# Fitting a minibinder to an SRPBCC family protein

How can one small chain satisfy a site that mixes oily side chains, hydrogen-bonding groups and charges? The target, an SRPBCC family protein, presents all three across its helices and strands, and covering a polar group without giving it a partner generally costs energy.

Target sequence: MKELGVYRFEEIIEVPIKDLFDYLNKDEHVLKWNSMIVENIYEGSEDDIGEGSIVTTVQKIDKKVYSFEAELIEYKPPYRATMKTKTKEGTSITRYRLTPVGNSTKLEVEASLIPSNWFYKILVKLTGWASKYVFDEQYKNFVTYVYEQENSIDEASNKNPQKEYMNS

Starting binder, 82 residues: MPDFLKKLSKDELKAILKFLDIAESDYDSDDISVEELLKKRRSSGGSSGRSSSSQYAIFSLFQPSPTPATIIAKKEVKKLLQ

Structure prediction before any mutation:
Amino acid sequence: MKELGVYRFEEIIEVPIKDLFDYLNKDEHVLKWNSMIVENIYEGSEDDIGEGSIVTTVQKIDKKVYSFEAELIEYKPPYRATMKTKTKEGTSITRYRLTPVGNSTKLEVEASLIPSNWFYKILVKLTGWASKYVFDEQYKNFVTYVYEQENSIDEASNKNPQKEYMNS
Amino acid sequence: MPDFLKKLSKDELKAILKFLDIAESDYDSDDISVEELLKKRRSSGGSSGRSSSSQYAIFSLFQPSPTPATIIAKKEVKKLLQ
């Protein structure tokens, strides 16, 4: 079956690339901004995560809990990553690309599906508008979380009076 | 709400709802309970302090399944049928 585009996100986020990569990639952050992920379960050492690594992601969607096995088929931190997940609906592929823009980072995300049959091909085309809502909400939560974390860091720095300029 | 849904008859919307219901019924919970998975994780506790807060997620902005889109689409179609 042909790969169908489901979602594309592109935004410049005012955070250096390594910091943004951590906000996207570390469970300590992800579990706070992602409303569906309950837990990610890793086989082997987390320090050995790379291309070919498989992660079991446990997600609560609406009232049900689902488990998916995702394969990291491209992993070039902090610049690129690609996740592949085989499901009954087809093969889901999500591609991330991070590009430095001065002290900021351009984040590009492309999500697609290779339907397993014509039924799921129709389903994807019929529900594509809803995918935009789901993804836009998650990416909005992510961006909001990132800036809230950056503001907390700035407030912690402001507790150091020798670097204080103005508080009001 | 996409414009094409607003142009559909009640019978067409009901057919779409049945189609979405069939897709949703194919979804299953994990074969292993979440509690059993959490127990398995905790029993490896010799390294829990070392990696428990630094679990490297896969890029978690991805959607591994069209399930959330199907659920949202059902809710919107049901609104149009009310």

Every structure and binding outcome here is computed, not measured. Each design is compared with the baseline, the best design so far.

## The strand contacts and the long loop

Do the edits R to Q at position 41 and F to Y at position 62 hurt binding? No, predicted binding is essentially unchanged. In binder helix 3, Q41 trades a salt bridge with target E39 for packing against target I41. In the binder's long loop, F62 rests against target A70, M83 and T94, whereas Y62 only grazes target T94 and Y96. Neither edit is kept.

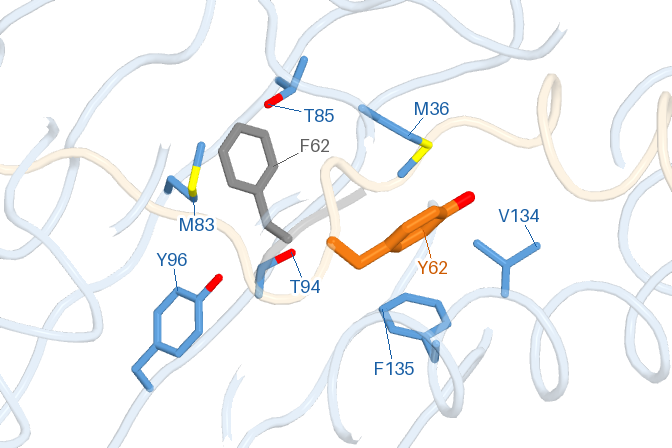
F to Y at position 62, with the old side chain gray, the new one orange, and target residues including M83, T94 and Y96 blue. Throughout, dashed lines are the polar contacts of just the one model drawn; the text follows the consensus of the predictions, so the two can differ.

Do Y to A at position 56 and F to Q at position 62 make the association less stable? No, modelled stability is about the same. Binder position 56 exchanges target Y42 and E46 for I49, while binder Q62 settles against target W33 and Y139. The loop seems able to find alternative partners. The baseline stays.

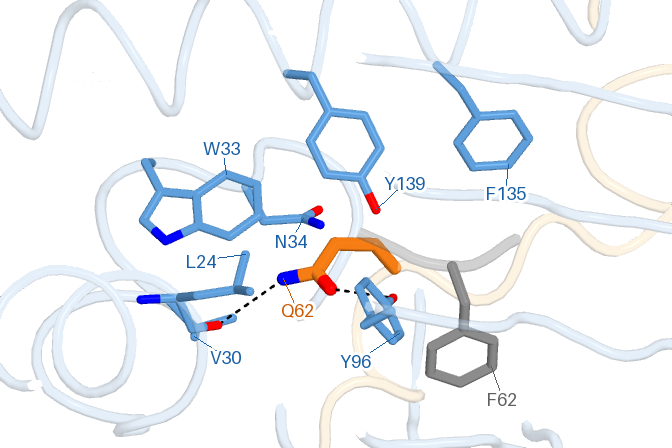
F to Q at position 62, with target W33, Y96 and Y139.

Would L to D at position 38 and R to V at position 41 hurt how the binder sticks? No, no real effect is predicted. Binder position 38 loses its faint contact with target E39, and binder V41 leans on target I41. The salt bridge to E39 again looks dispensable, and the baseline stands.

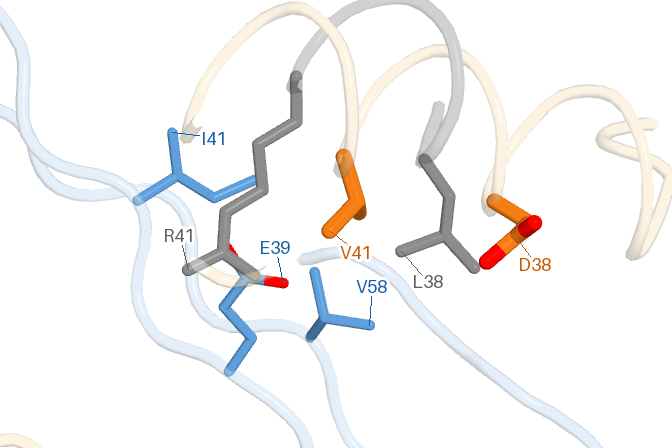
R to V at position 41 and L to D at position 38 near target E39, I41 and V58, with the old binder overlaid on the new pose.

Is Q to R at position 55 a gain or a loss? Seemingly neither; the prediction is a wash. Binder Q55 shares a backbone hydrogen bond with target D27 and touches target Y42 and E46, while R55 merely brushes D27. A new contact between binder I58 and target Y42 may compensate. The edit is dropped.

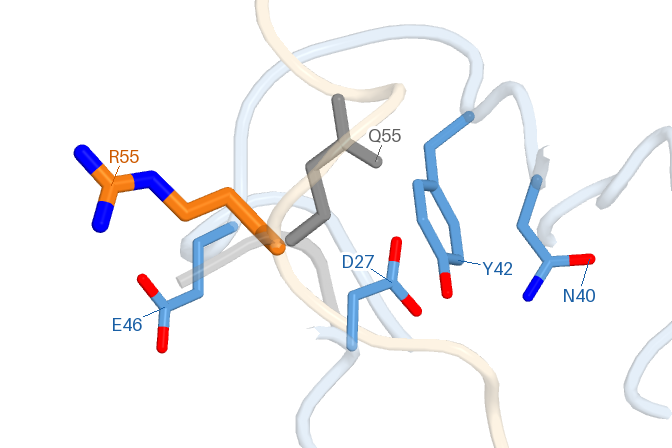
Q to R at position 55, with target D27, Y42 and E46.

## The binder's helices and the loop near target Y42

After L to P at position 5 and I to M at position 72, does the binder hold on more or less avidly? Apparently neither; computed binding looks unchanged. Binder helix 1 loses the contact of L5 with target W129, while M72 in helix 4 reaches target Y133 as well as A130 and V134. The effects may cancel or both be small, and neither edit is retained.

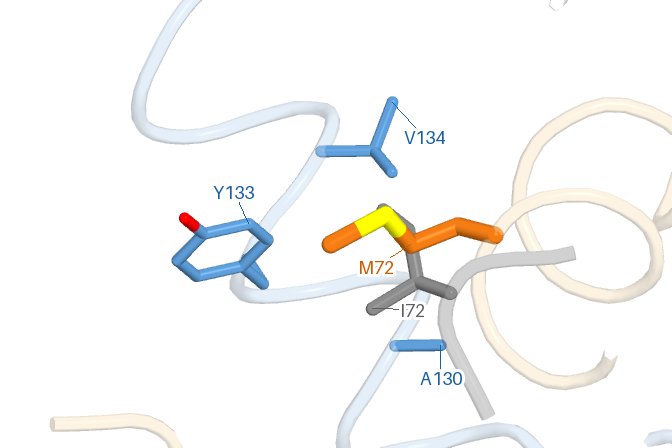
I to M at position 72, with target A130, Y133 and V134.

Does A to T at position 57 hurt binding? No, it is predicted to change little. Binder A57 hydrogen-bonds through its backbone to target N25 and Y42, whereas T57 only skims Y42. The contacts do not explain why this loss is tolerated. The baseline is unchanged.

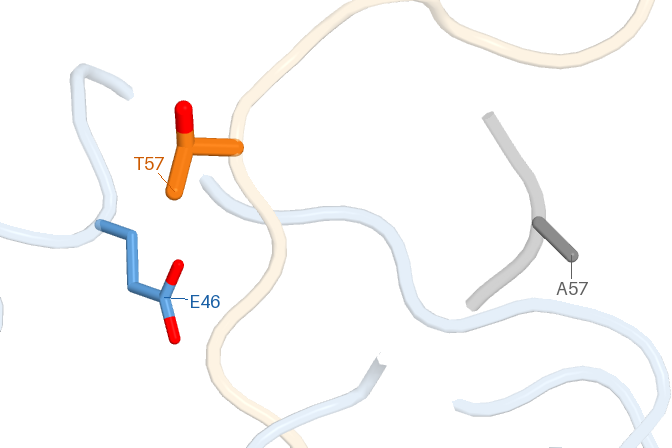
A to T at position 57 with target E46, the old binder overlaid on the new pose.

Does L to K at position 38 make the association less stable? No, expected stability is about the same. Binder K38 forms a salt bridge with target E39, which leucine hardly reaches. Pairing charges means partly stripping them of water, which may offset the attraction. The edit is set aside.

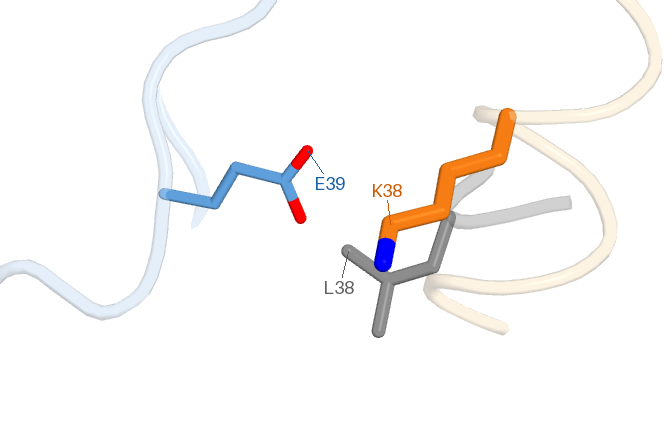
L to K at position 38, with target E39.

Would I to V at position 71 hurt how the binder sticks? No, the prediction shows no real effect. Though one carbon shorter, binder V71 still meets target I61 and D62, so that carbon seems to contribute little. The starting design remains the baseline.

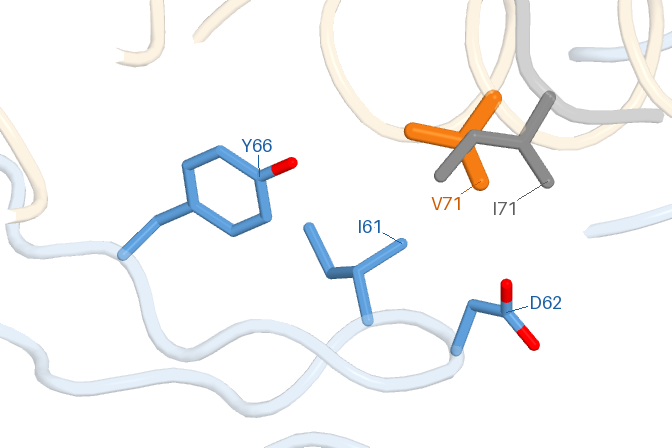
I to V at position 71, with target I61, D62 and Y66.

Is Y to G at position 56 a gain or a loss? It is a predicted gain. Binder Y56 lies against target E46 and makes a backbone hydrogen bond to target Y42. G56 sits lightly near target N25, K26, D27, Y42 and I49, and binder A57 now packs against Y42. Alanine at 56 brings no gain in its paired design, so glycine's backbone freedom may matter more than removing the ring. G56 enters the baseline.

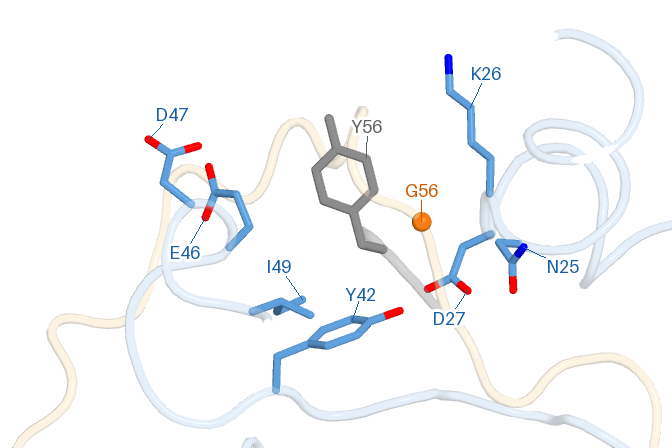
Y to G at position 56, with target N25, D27, Y42 and E46.

After L to I at position 37 and Q to E at position 63, does the binder bind more or less avidly? Less avidly, by prediction. Binder position 37 moves from grazing target V58 to contacting E39. Binder Q63, which in this baseline touches target M36 and V134, becomes a glutamate that scarcely reaches target Q59, and the pose shifts. A charge may be unwelcome among those nonpolar neighbours, but either edit could be responsible. Both are discarded.

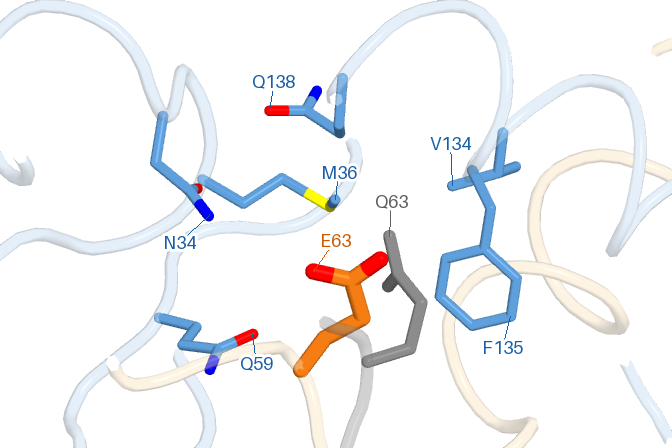
Q to E at position 63, with target M36, Q59 and V134.

## Around binder helix 2 and target Y66

Do D to I at position 31 and I to Y at position 58 hurt binding? No, they are predicted to help. Binder D31 has no lasting partner, whereas I31 lies against target K64 and Y66, whose carbon chain and ring plausibly suit a nonpolar neighbour. Binder position 58 gives up target L72 and Y75 for light contacts with N25, Y42, V55 and M83. Binder D26 also gains a salt bridge to target K88, and binder D30 a backbone hydrogen bond to target S67. Both edits join the baseline, their separate contributions unknown.

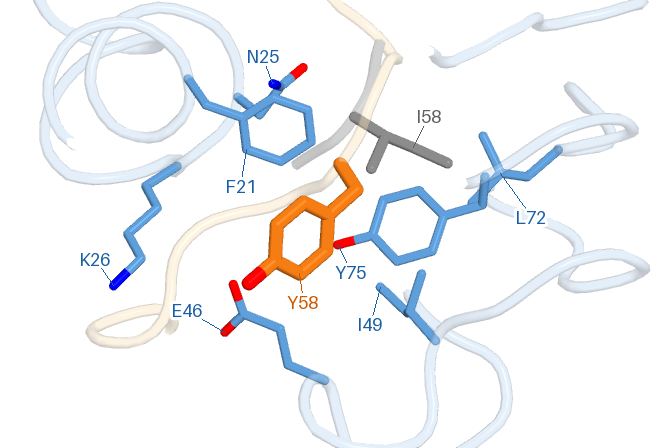
I to Y at position 58, with target N25, L72 and Y75.

Does L to Q at position 20 make the association less stable? Yes, the modelled association is far less stable. Binder L20 only brushes target L123, L126 and T127. Q20 presses on T127, the pose shifts, and binder F19, A23 and D26 lose their respective links to target L123, F119 and K88. A polar amide beside this oily patch may unseat helix 2. Leucine stays.

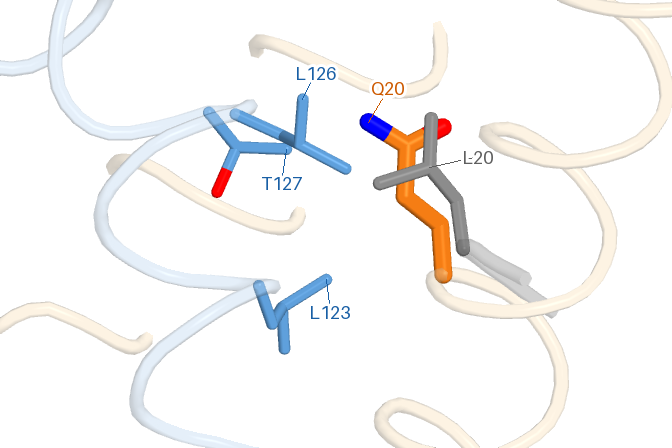
L to Q at position 20, with target L123, L126 and T127.

Would I to A at position 22 hurt how the binder sticks? Yes, it is predicted to hurt. Binder A22 still touches target F119, but a methyl group probably covers less of the ring than isoleucine does. The salt bridge from binder D26 to target K88 also disappears. The baseline keeps I22.

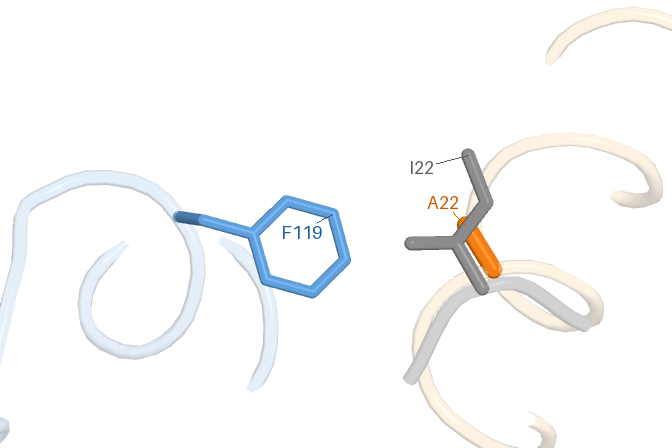
I to A at position 22, with target F119.

## Binder helix 4 and the loops

Are I to M at position 32 and P to M at position 68 a gain or a loss? Together they are a predicted loss. Binder I32 pairs its backbone with target V65 and lies along V65, Y66 and S67, while M32 makes no sustained contact. Binder M68 keeps target M36, I61 and V134 and adds F135. Losing a strand-friendly branched residue could explain the result, as could losing a rigid proline early in helix 4. Neither edit is carried forward.

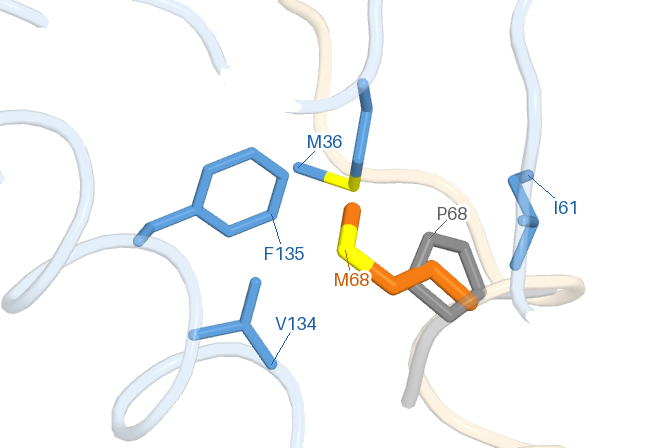
P to M at position 68, with target M36, I61, V134 and F135.

After I to H at position 72, does the binder bind more or less avidly? More avidly, the prediction suggests. In this baseline, binder I72 contacts target W129, A130 and Y133, and H72 adds V134. The pose shifts, with binder S60 gaining hydrogen bonds to target N25 and D27. Methionine reaches similar partners without a gain in its paired design, so the flat ring or the new pose may matter more than reach. H72 joins the baseline.

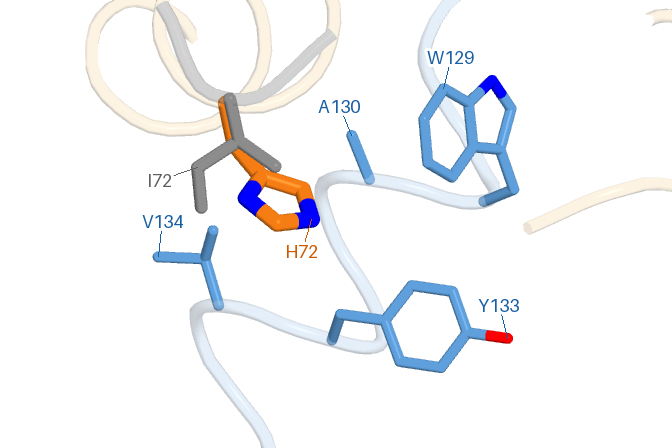
I to H at position 72, with target W129, A130, Y133 and V134.

Do A to Y at position 57 and P to H at position 64 hurt binding? No, computed binding improves. Binder position 57 remains loosely engaged, moving from target D27 to N25 and K26. Binder H64 keeps proline's packing against target A111, F135 and Y139 and adds hydrogen bonds to target T94 and Y139. A polar ring plausibly suits this mix of oily surface and hydroxyl groups, though neither edit is tested alone. Both are kept.

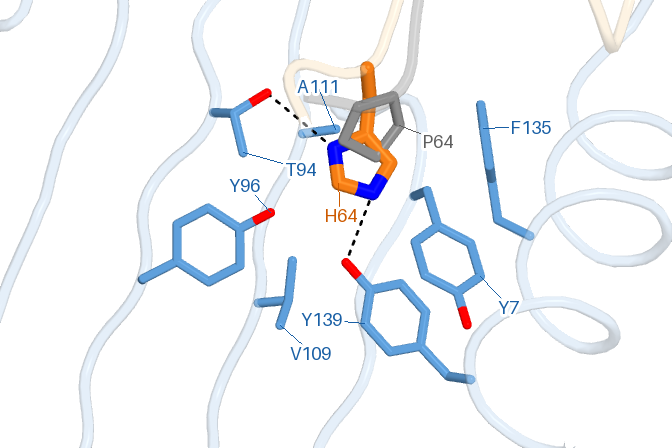
P to H at position 64, with target T94, A111, F135 and Y139.

## What this target wants

The best design carries I31, G56, Y57, Y58, H64 and H72, and is predicted to bind far better than the start.

Final sequence: MPDFLKKLSKDELKAILKFLDIAESDYDSDIISVEELLKKRRSSGGSSGRSSSSQGYYFSLFQHSPTPATIHAKKEVKKLLQ

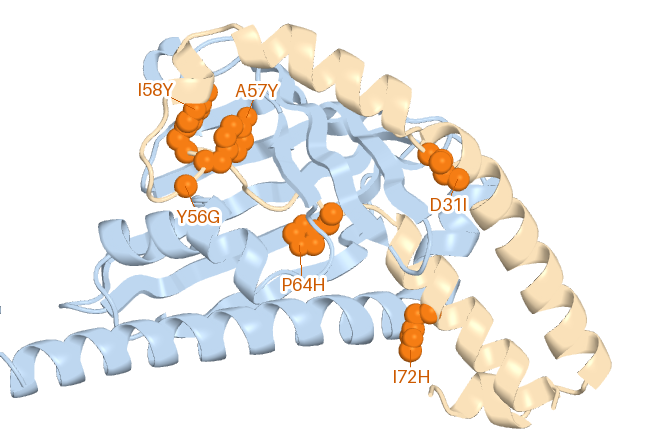
The whole final complex, with the target pale blue, the binder pale orange, and side chains that differ from the start as orange spheres.

The predictions favor a nonpolar face on binder helix 2, with F19, L20 and I22 toward the target helix bearing F119, L123 and L126. They also favor branched nonpolar residues at binder positions 31 and 32, along target K64 to S67, although that evidence comes from paired edits.

In the binder's long loop, they favor glycine at 56 and, alongside Y57, a hydrogen-bonding histidine at 64, while F59, L61 and F62 supply much of the packing. In helix 4, histidine at 72 suits the surface around target W129 and Y133. Salt bridges to target E39 appear to add little.

The edits to avoid, by these predictions, are above all a polar glutamine at binder position 20, then a shortened side chain at 22, and the pairs I37 with E63 and M32 with M68.